# Shaping a nanobody interface against an Acinetobacter exonuclease domain protein

The target is an exonuclease domain-containing protein from Acinetobacter: MDMQIGLIFDTETNKLHGEIIEAAVLEVFILDGELRLLNAGHVFGRYKPSESICLGAMATHHIIDEDLENCPPASSFRFPSDLDTTYLIGHNIDYDIDAVKKTDYILPEKFHAICTLAMARRLWPTLETHTLSALAYHISHDRDATREHLKDAHSAITDCYTTFDLLKVIVEQQNIQTMDELAKFAESCRYPTHIFFGDFKGCAISDMETDDLVYLFAKTKDKFLKSSLENELEHRQQEHMFNSDQESLPF

The starting binder is a nanobody (VHH) of 119 residues: EVQLVESGGGVVQPGRSLRLSCAASGFTRNWLGWSWVRQAPGKGLEWIGDIFPLGSTNYNPSLKSLVTISRDDSTNTLYLQMNSLRAEDTAIYYCAKVVFEGGQAFELWGKGTLVTVSS

Predicted complex (target, then binder):
């Protein structure tokens, strides 16, 4: 009866951790365990950043400064008041949320950040990469059609639709029935089970040597990874204490 | 400039199957979603289902066991397979496509094809 609406949200920026130059949303809901679109989506348009687009960003999304010459300023971005921002969904959604924080718009304090990157890493931890385009091929039933669709990858609305298809697979495989269930699952996935970068890339945390866990815990600044490492170390300590009655004390 | 043309409608006996086609004409454009919708006499629009570029589908739960949506990218054609047709399936059947052009998404609609399920 009370239908919870989620917003799949995507942005393009002028540089890594820069200003919004393009943005779009899809309004979605879950009915009978199936993710569905409410409408065709809302393209907010394009925005002129305070600094020019760097080459790395340009090579990714193919937007050039000339495209933005007559666009409103990036600081003017806002969610329309009729969009409910309670559930913000995206592939690495924190990046897009941080981009919004650089605008004049004040995002309501209470919302759920639902990250499809974190969920995909939990569900398919052995994939060689978890970029949105790679995951599109992973879930694809027709790679030729996927290739054609991805010719417009890094367009904000196109990436929203790709994220929708990825999220639809996740919702079905996990038998998720509501946005609140999705938000809970997504939050749990922020705590990694595997290492996705550096010398330990591909390792399951549960399989790593204790000394390597301690080393990585001391070095990481990622709070979710730090928590996962700490939980594993605490589990090993409790397991040792539980079993101490059954073994001689080592010397 | 992109047009959608539905075909395959007509008179069909109850219990039979029917496949409708929706051909998209014009040059290739990025598309985001493709749908079937119907309107029975004297009724509002009823959504049948969607198909998305990566191959996923959504169906109206009341019709899910009776219909299948598919597409052929080489001919730019959407299909609706309907099985075990009943009199209540009599309707004008439309296809609609969400396309991306000039930084904007648009819904394009066909003119529809009439299906009459009658003895």
């Amino acid at each position: 009866m009370d239908m919870q609406i989620g917003l799949i949200f995507d942005t393009e920026t002028n540089k890594l951790h820069g200003e919004i130059i393009e943005a779009a949303v899809l309004e979605v809901f879950i009915l009978d365990g199936e993710l569905r679109l409410l409408n065709a989506g809302h393209v907010f348009g394009r925005y002129k950043p305070s600094e020019s687009i760097c080459l790395g960003a340009m090579a990714t999304h193919h937007i050039i400064d000339e495209d933005l010459e007559n666009c409103p300023p990036a600081s003017s971005f806002r969610f329309p008041s009729d969009l409910d921002t309670t559930y913000l969904i995206g592939h690495n959604i924190d990046y897009d949320i941080d981009a919004v924080k650089k605008t004049d718009y004040i995002l309501p304090e209470k919302f759920h950040a639902i990250c499809t990157l974190a969920m995909a890493r939990r569900l398919w931890p052995t994939l060689e990469t978890h970029t949105l385009s790679a995951l599109a091929y992973h879930i694809s039933h027709d790679r030729d059609a996927t290739r054609e669709h991805l010719k417009d990858a890094h367009s904000a609305i196109t990436d929203c639709y790709t994220t929708f298809d990825l999220l639809k697979v996740i919702v079905e495989q996990q038998n998720i029935q509501t946005m609140d269930e999705l938000a809970k699952f997504a939050e749990s996935c922020r705590y990694p089970t595997h290492i996705f970068f550096g010398d330990f890339k591909g390792c399951a945390i549960s399989d790593m040597e204790t000394d390597d866990l301690v080393y990585l815990f001391a070095k990481t600044k990622d709070k979710f990874l730090k928590s996962s490492l700490e939980n594993e170390l605490e589990h090993r300590q409790q397991e040792h204490m539980f079993n101490s009655d059954q073994e001689s004390l080592p010397f | 400039e992109v047009q959608l043309v539905e075909s395959g409608g007509g008179v069909v006996q109850p219990g039979r199957s029917l496949r409708l086609s929706c051909a998209a004409s014009g040059f290739t454009r990025n598309w985001l979603g493709w749908s079937w919708v119907r309107q029975a006499p004297g009724k509002g629009l009823e959504w049948i289902g969607d198909i998305f570029p990566l191959g996923s589908t959504n169906y109206n739960p009341s019709l899910k066991s009776l219909v299948t949506i598919s597409r052929d990218d080489s001919t730019n054609t959407l299909y609706l397979q309907m099985n075990s047709l009943r009199a209540e399936d009599t309707a004008i059947y439309y296809c609609a496509k969400v396309v991306f052009e000039g930084g904007q998404a648009f819904e394009l609609w066909g003119k529809g094809t009439l299906v009459t399920v009658s003895s």

Residues are numbered sequentially along each chain, without an antibody numbering scheme. The site combines a strand and loop of the target, around E34 to V43, with a largely helical stretch from A136 to K168. In the starting design, the binder's CDR2 spans both regions, its CDR1 lies against target D152, T158 and Y161, and its CDR3 reaches target A40, S155 and I157.

All structures and outcomes here are computed predictions of interface quality, untested by experiment. Each variant carries one substitution and is compared with its parent, the best design up to that point.

## CDR2 against the helices

The first variant is F52W. In the parent, binder F52 rests against the hydrophobic side chains of target L37 and F164. The prediction is that F52W weakens binding greatly. The variant has no reliable bound arrangement, so its contacts cannot be described. Tryptophan keeps the aromatic character but adds a second ring, which suggests that this surface is sensitive to shape as well as chemistry. F52 stays.

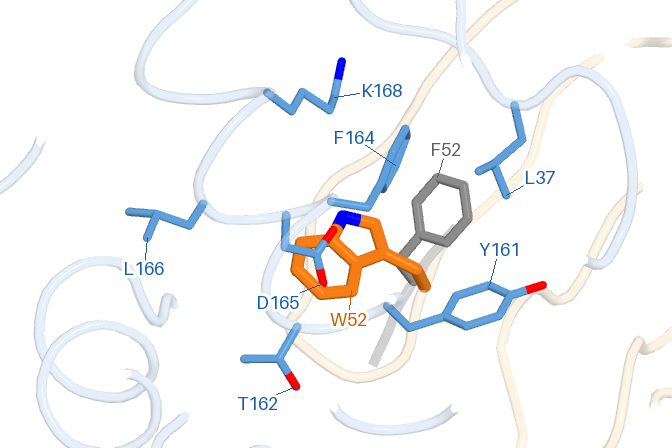
F52W is overlaid on the parent's pose near target L37, Y161 and F164, with the old side chain in gray, the new one in orange and target residues in blue. Dashes in these pictures mark polar contacts in a single prediction; the text follows the consensus of the predictions, so the two can differ.

L54F changes a binder leucine that sits among target A136, I139, T146 and D165. Predicted binding with L54F worsens sharply, and the nanobody cannot be placed on the target with confidence. A plausible reading is that the surrounding residues form a pocket that accepts leucine but has too little room for a rigid phenyl ring. The parent is kept.

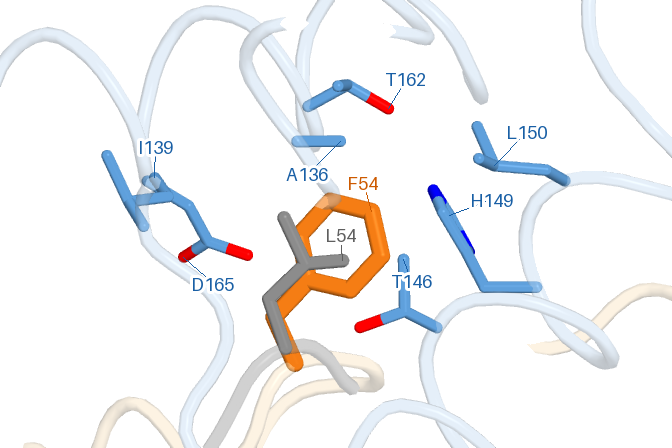
L54F is shown among target A136, I139, T146, H149 and D165.

L54A shortens the same leucine, with its contacts to target A136, I139, T146 and D165, to a methyl group. Swapped into the parent, it is expected to impair binding severely. Again no dependable complex emerges. Alanine probably leaves the pocket underfilled and gives up the benefit of burying nonpolar surface. Together with L54F, this points to a narrow range of acceptable sizes, and L54 is retained.

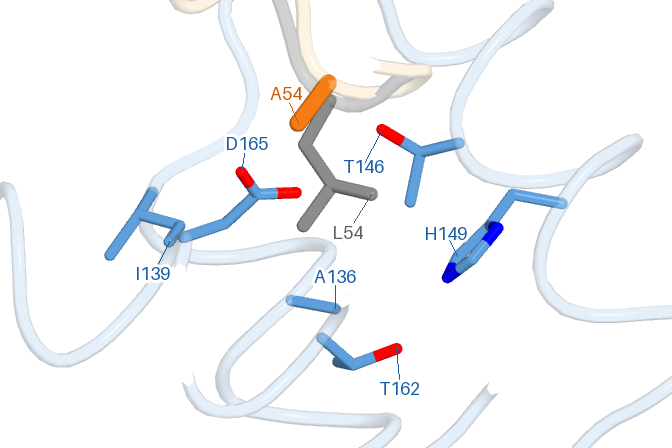
L54A is shown with target A136, I139, T146 and D165.

Next comes S56H. Binder S56 forms a hydrogen bond with target D165 and lies against target K168. With histidine here, the design is predicted to be a far poorer binder than the parent, and its position on the target is uncertain. Histidine can also donate a hydrogen bond, but its ring is much larger than a hydroxyl and probably cannot meet the carboxylate from the same backbone position. S56 remains.

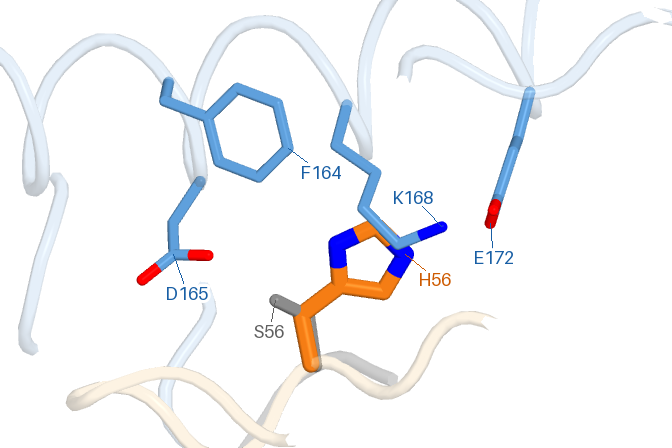
S56H is overlaid on the parent's pose beside target F164, D165 and K168.

## CDR3 and CDR1 near the target's A40 loop

V99I adds a carbon to a binder CDR3 residue that has no persistent contact with the target. Think of V99I as a neutral substitution for predicted binding. I99 makes no lasting contact either, and the neighboring binder V98 loses its contact with target A40 at no evident cost. Position 99 seems to lie outside the working interface, and the substitution is not carried forward.

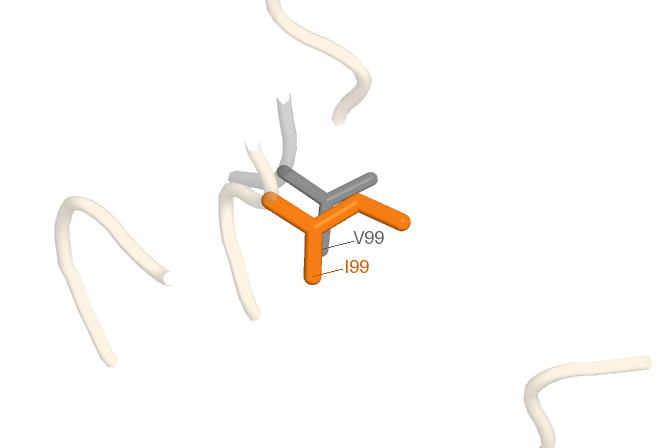
V99I is shown with no target residue close enough to be drawn.

V98L alters that neighbor, the binder valine that touches target A40. The expectation from modelling is that V98L weakens binding substantially. No trustworthy pose is available to show why. Valine branches at the beta carbon, next to the backbone, whereas leucine branches one atom farther out, so it may crowd its surroundings or change the conformation of CDR3. V98 is kept.

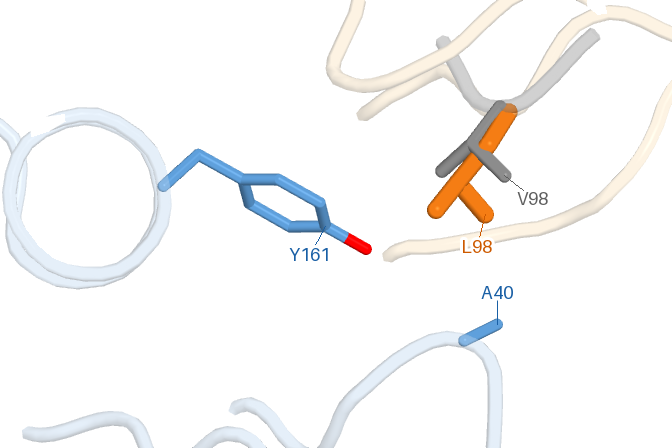
V98L is shown next to target A40 and Y161.

G33R places a long, positively charged side chain in CDR1, where the binder's glycine has no consistent contact with the target. Computed binding with G33R improves. R33 lies against target A40 and Y161. Elsewhere, binder K64 gains a salt bridge with target E34, while binder V98 loses its contact with A40. The arginine itself forms no salt bridge, so its likely contribution is reach: it covers surface that glycine cannot touch. This variant becomes the parent.

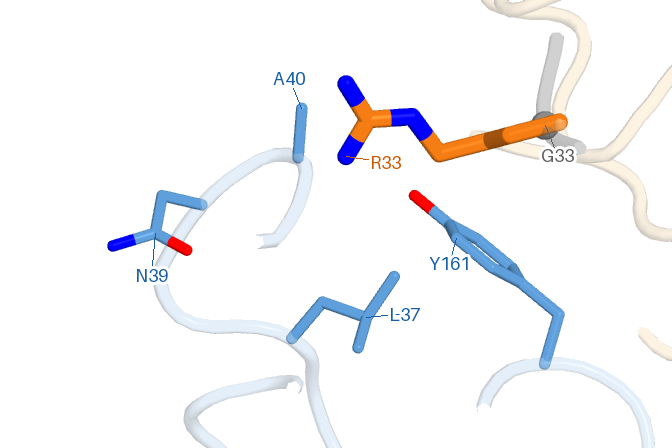
G33R is shown with target L37, N39, A40 and Y161.

A105L enlarges a binder CDR3 alanine that only grazes target V43 and I157. Introduced into the new parent, it is predicted to boost binding. L105 settles against target G41, V43 and I157, and binder V98 regains its contact with target A40. Binder R33 leaves A40, binder F100 loses a contact with target D152, and the salt bridge from binder K64 to target E34 disappears. Fuller coverage of the hydrophobic patch probably outweighs these losses. The parent is now G33R+A105L.

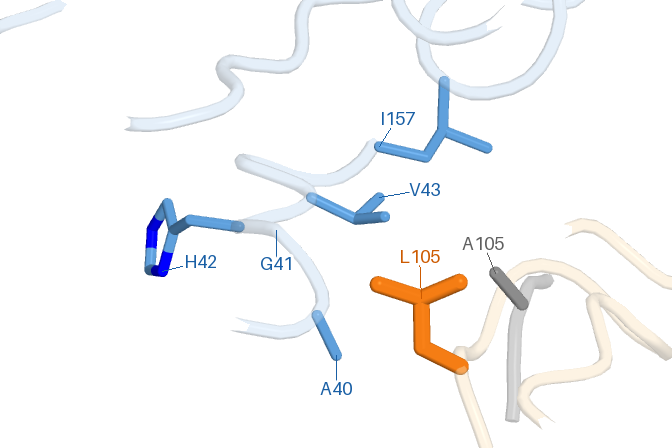
A105L is shown with target G41, V43 and I157.

F100Y adds a hydroxyl to binder F100, whose ring contacts target I157 in this parent. The result is a much poorer predicted binder, with no well-defined complex. One possible explanation is that the hydroxyl has no room at the tip of the ring. Another is that it must shed water without finding a hydrogen-bond partner. F100 stays.

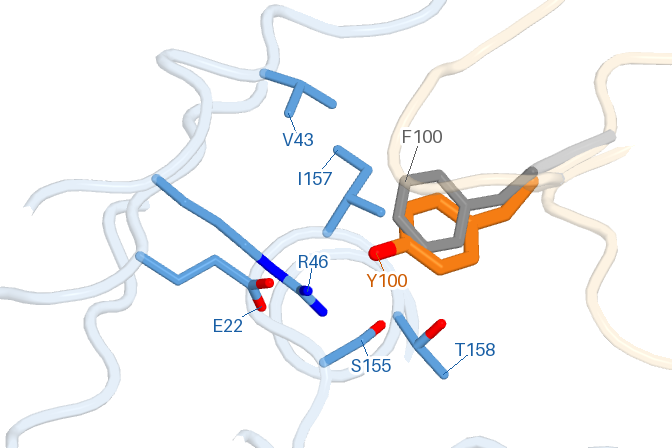
F100Y is overlaid on the parent's pose near target V43, S155, I157 and T158.

V98I returns to the binder valine beside target A40. It can be regarded as making little difference to modelled binding. I98 has no stable contact with the target, so touching A40 from this position appears dispensable. Isoleucine shares the beta branch of valine and leucine does not, which suggests that shape near the backbone matters here, although V98I and V98L are made in different parents. The parent keeps V98.

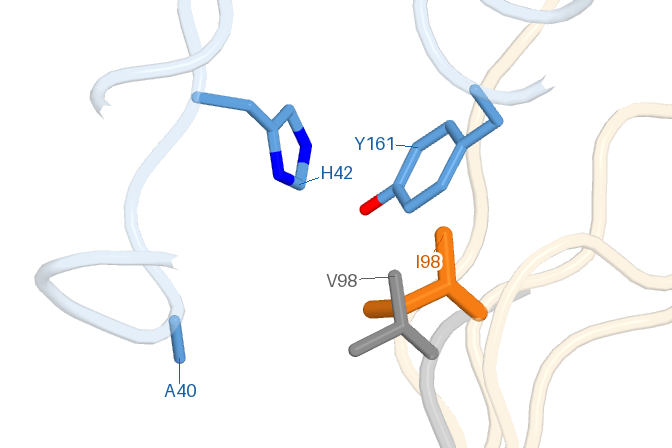
V98I is shown with target A40, H42 and Y161.

## The aromatic contacts of CDR2 and CDR3

F52N puts a small polar amide in place of binder F52, which now touches target L37, Y161 and F164. The models suggest that F52N weakens binding greatly, and they give no convincing bound pose. Asparagine probably covers too little of this nonpolar surface. Since tryptophan also fares badly, the site seems to favor both the hydrophobicity and the dimensions of phenylalanine, which is retained.

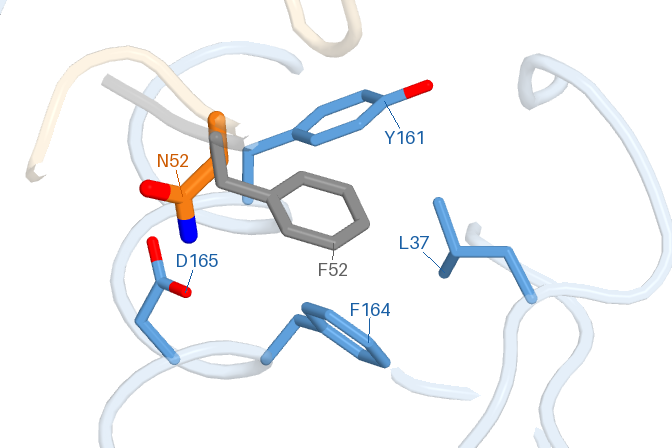
F52N is overlaid on the parent's pose with target L37, Y161, F164 and D165.

F100M exchanges the binder ring that lies against target I157 for a flexible, sulfur-containing chain. Predicted binding with F100M holds at about the parent's level. M100 still contacts I157, and binder D73 is no longer close to the like charge of target D142, though this brings no clear gain. Position 100 apparently needs a nonpolar side chain that fits, and aromaticity is optional. The parent is unchanged.

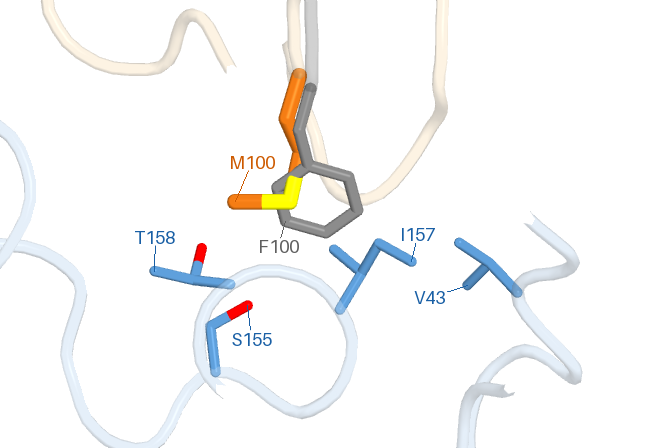
F100M is shown with target V43, S155, I157 and T158.

## CDR2 from the strand edge to the helical pocket

N58V replaces a binder asparagine that touches target E34 and forms hydrogen bonds with target K168 and the backbone of target L35. Placed in the parent, it is computed to impair binding severely. The variant has no reliable pose. A valine side chain cannot form hydrogen bonds, so it may deprive K168 of a partner, and its branched shape may also fit poorly. It is not adopted.

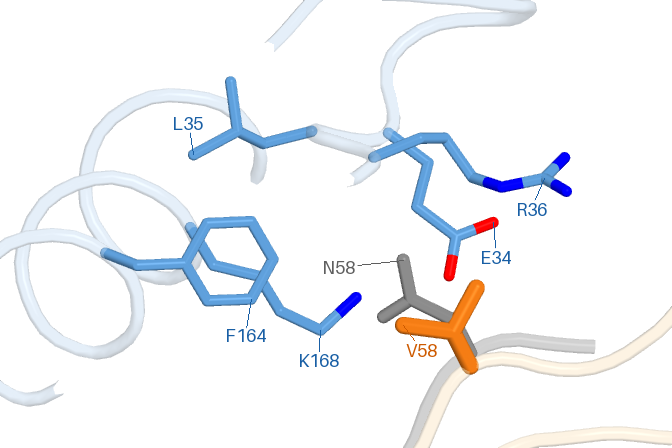
N58V is shown with target E34, L35, R36 and K168.

N58S substitutes a short hydroxyl side chain for the same asparagine between target E34, L35 and K168. With serine here, the design is predicted to be a better binder than the parent. S58 keeps the hydrogen bond to K168 but gives up the contacts with E34 and L35. Elsewhere, binder F100 gains a contact with target V43, while binder S56 and P61 stop touching target K168 and R36, respectively.

These contacts alone do not explain the gain. Perhaps a smaller residue that still bonds to K168 lets the nanobody sit more comfortably. N58S is carried forward, giving the parent G33R+N58S+A105L.

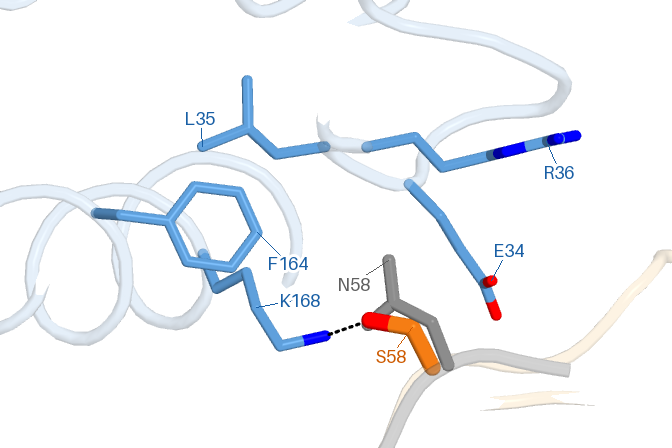
N58S is shown with target E34, L35, F164 and K168.

L54V removes a carbon from binder L54. In this parent the leucine contacts target A136, I139, T146, H149 and D165, and its backbone forms a hydrogen bond with that of target H141. Think of L54V as a downgrade to predicted binding. Of the leucine's packing partners, V54 keeps only D165. Its backbone still bonds to H141 and adds hydrogen bonds to target S140 and D142. The backbone of binder P53 also gains hydrogen bonds to target T146, and binder D73 comes close to the like charge of target D144. The loop seems to shift around the shorter side chain, with the new bonds failing to repay the lost packing. L54 stays.

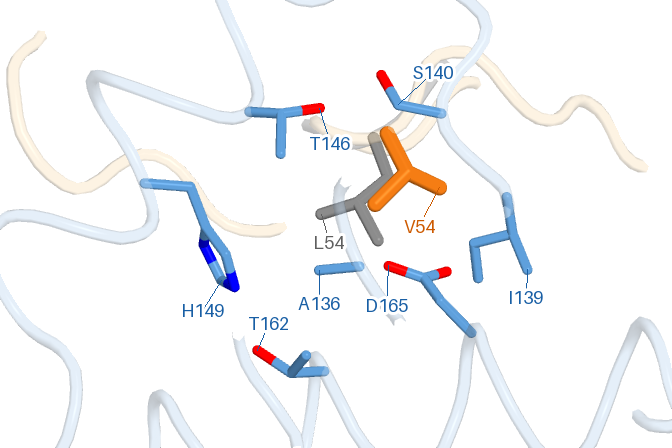
L54V is shown with target A136, I139, S140, T146, H149 and D165.

## The interface as a whole

The best design is G33R+N58S+A105L, which has a confidently modelled interface and is predicted to bind far better than the starting design.

Its sequence is: EVQLVESGGGVVQPGRSLRLSCAASGFTRNWLRWSWVRQAPGKGLEWIGDIFPLGSTSYNPSLKSLVTISRDDSTNTLYLQMNSLRAEDTAIYYCAKVVFEGGQLFELWGKGTLVTVSS

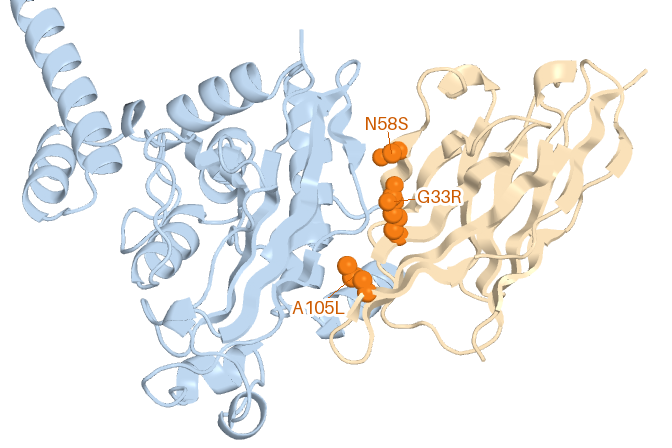
The whole complex shows the target in pale blue and the binder in pale orange, with the side chains of G33R+N58S+A105L as orange spheres.

The predictions favor a binder anchored by CDR2. Binder L54 fills the pocket lined by target A136, I139, T146, H149 and D165, and binder F52 covers target L37, Y161, F164 and D165. Beside these anchors, small polar side chains are preferred: binder S56 bonds to target D165, while binder S58 and the backbone of T57 bond to target K168.

Around this core, the predictions favor side chains long enough to reach the target. Leucine at binder position 105 covers target G41, V43 and I157, supported by phenylalanine or methionine at 100 and a beta-branched valine or isoleucine at 98. Arginine is preferred to glycine at 33, although its partners vary between models and in the final complex it rests on target L37. That complex also has salt bridges from binder R29 to target D152 and from binder K64 to target E34, whose value no variant tests directly.

The substitutions to avoid in the binder, on these predictions, are a larger or smaller side chain at 54, tryptophan or asparagine at 52, histidine at 56, valine at 58, leucine at 98 and tyrosine at 100. Overall, the models favor closely fitted nonpolar side chains on the target's hydrophobic patches, with compact hydrogen-bonding residues facing its D165 and K168.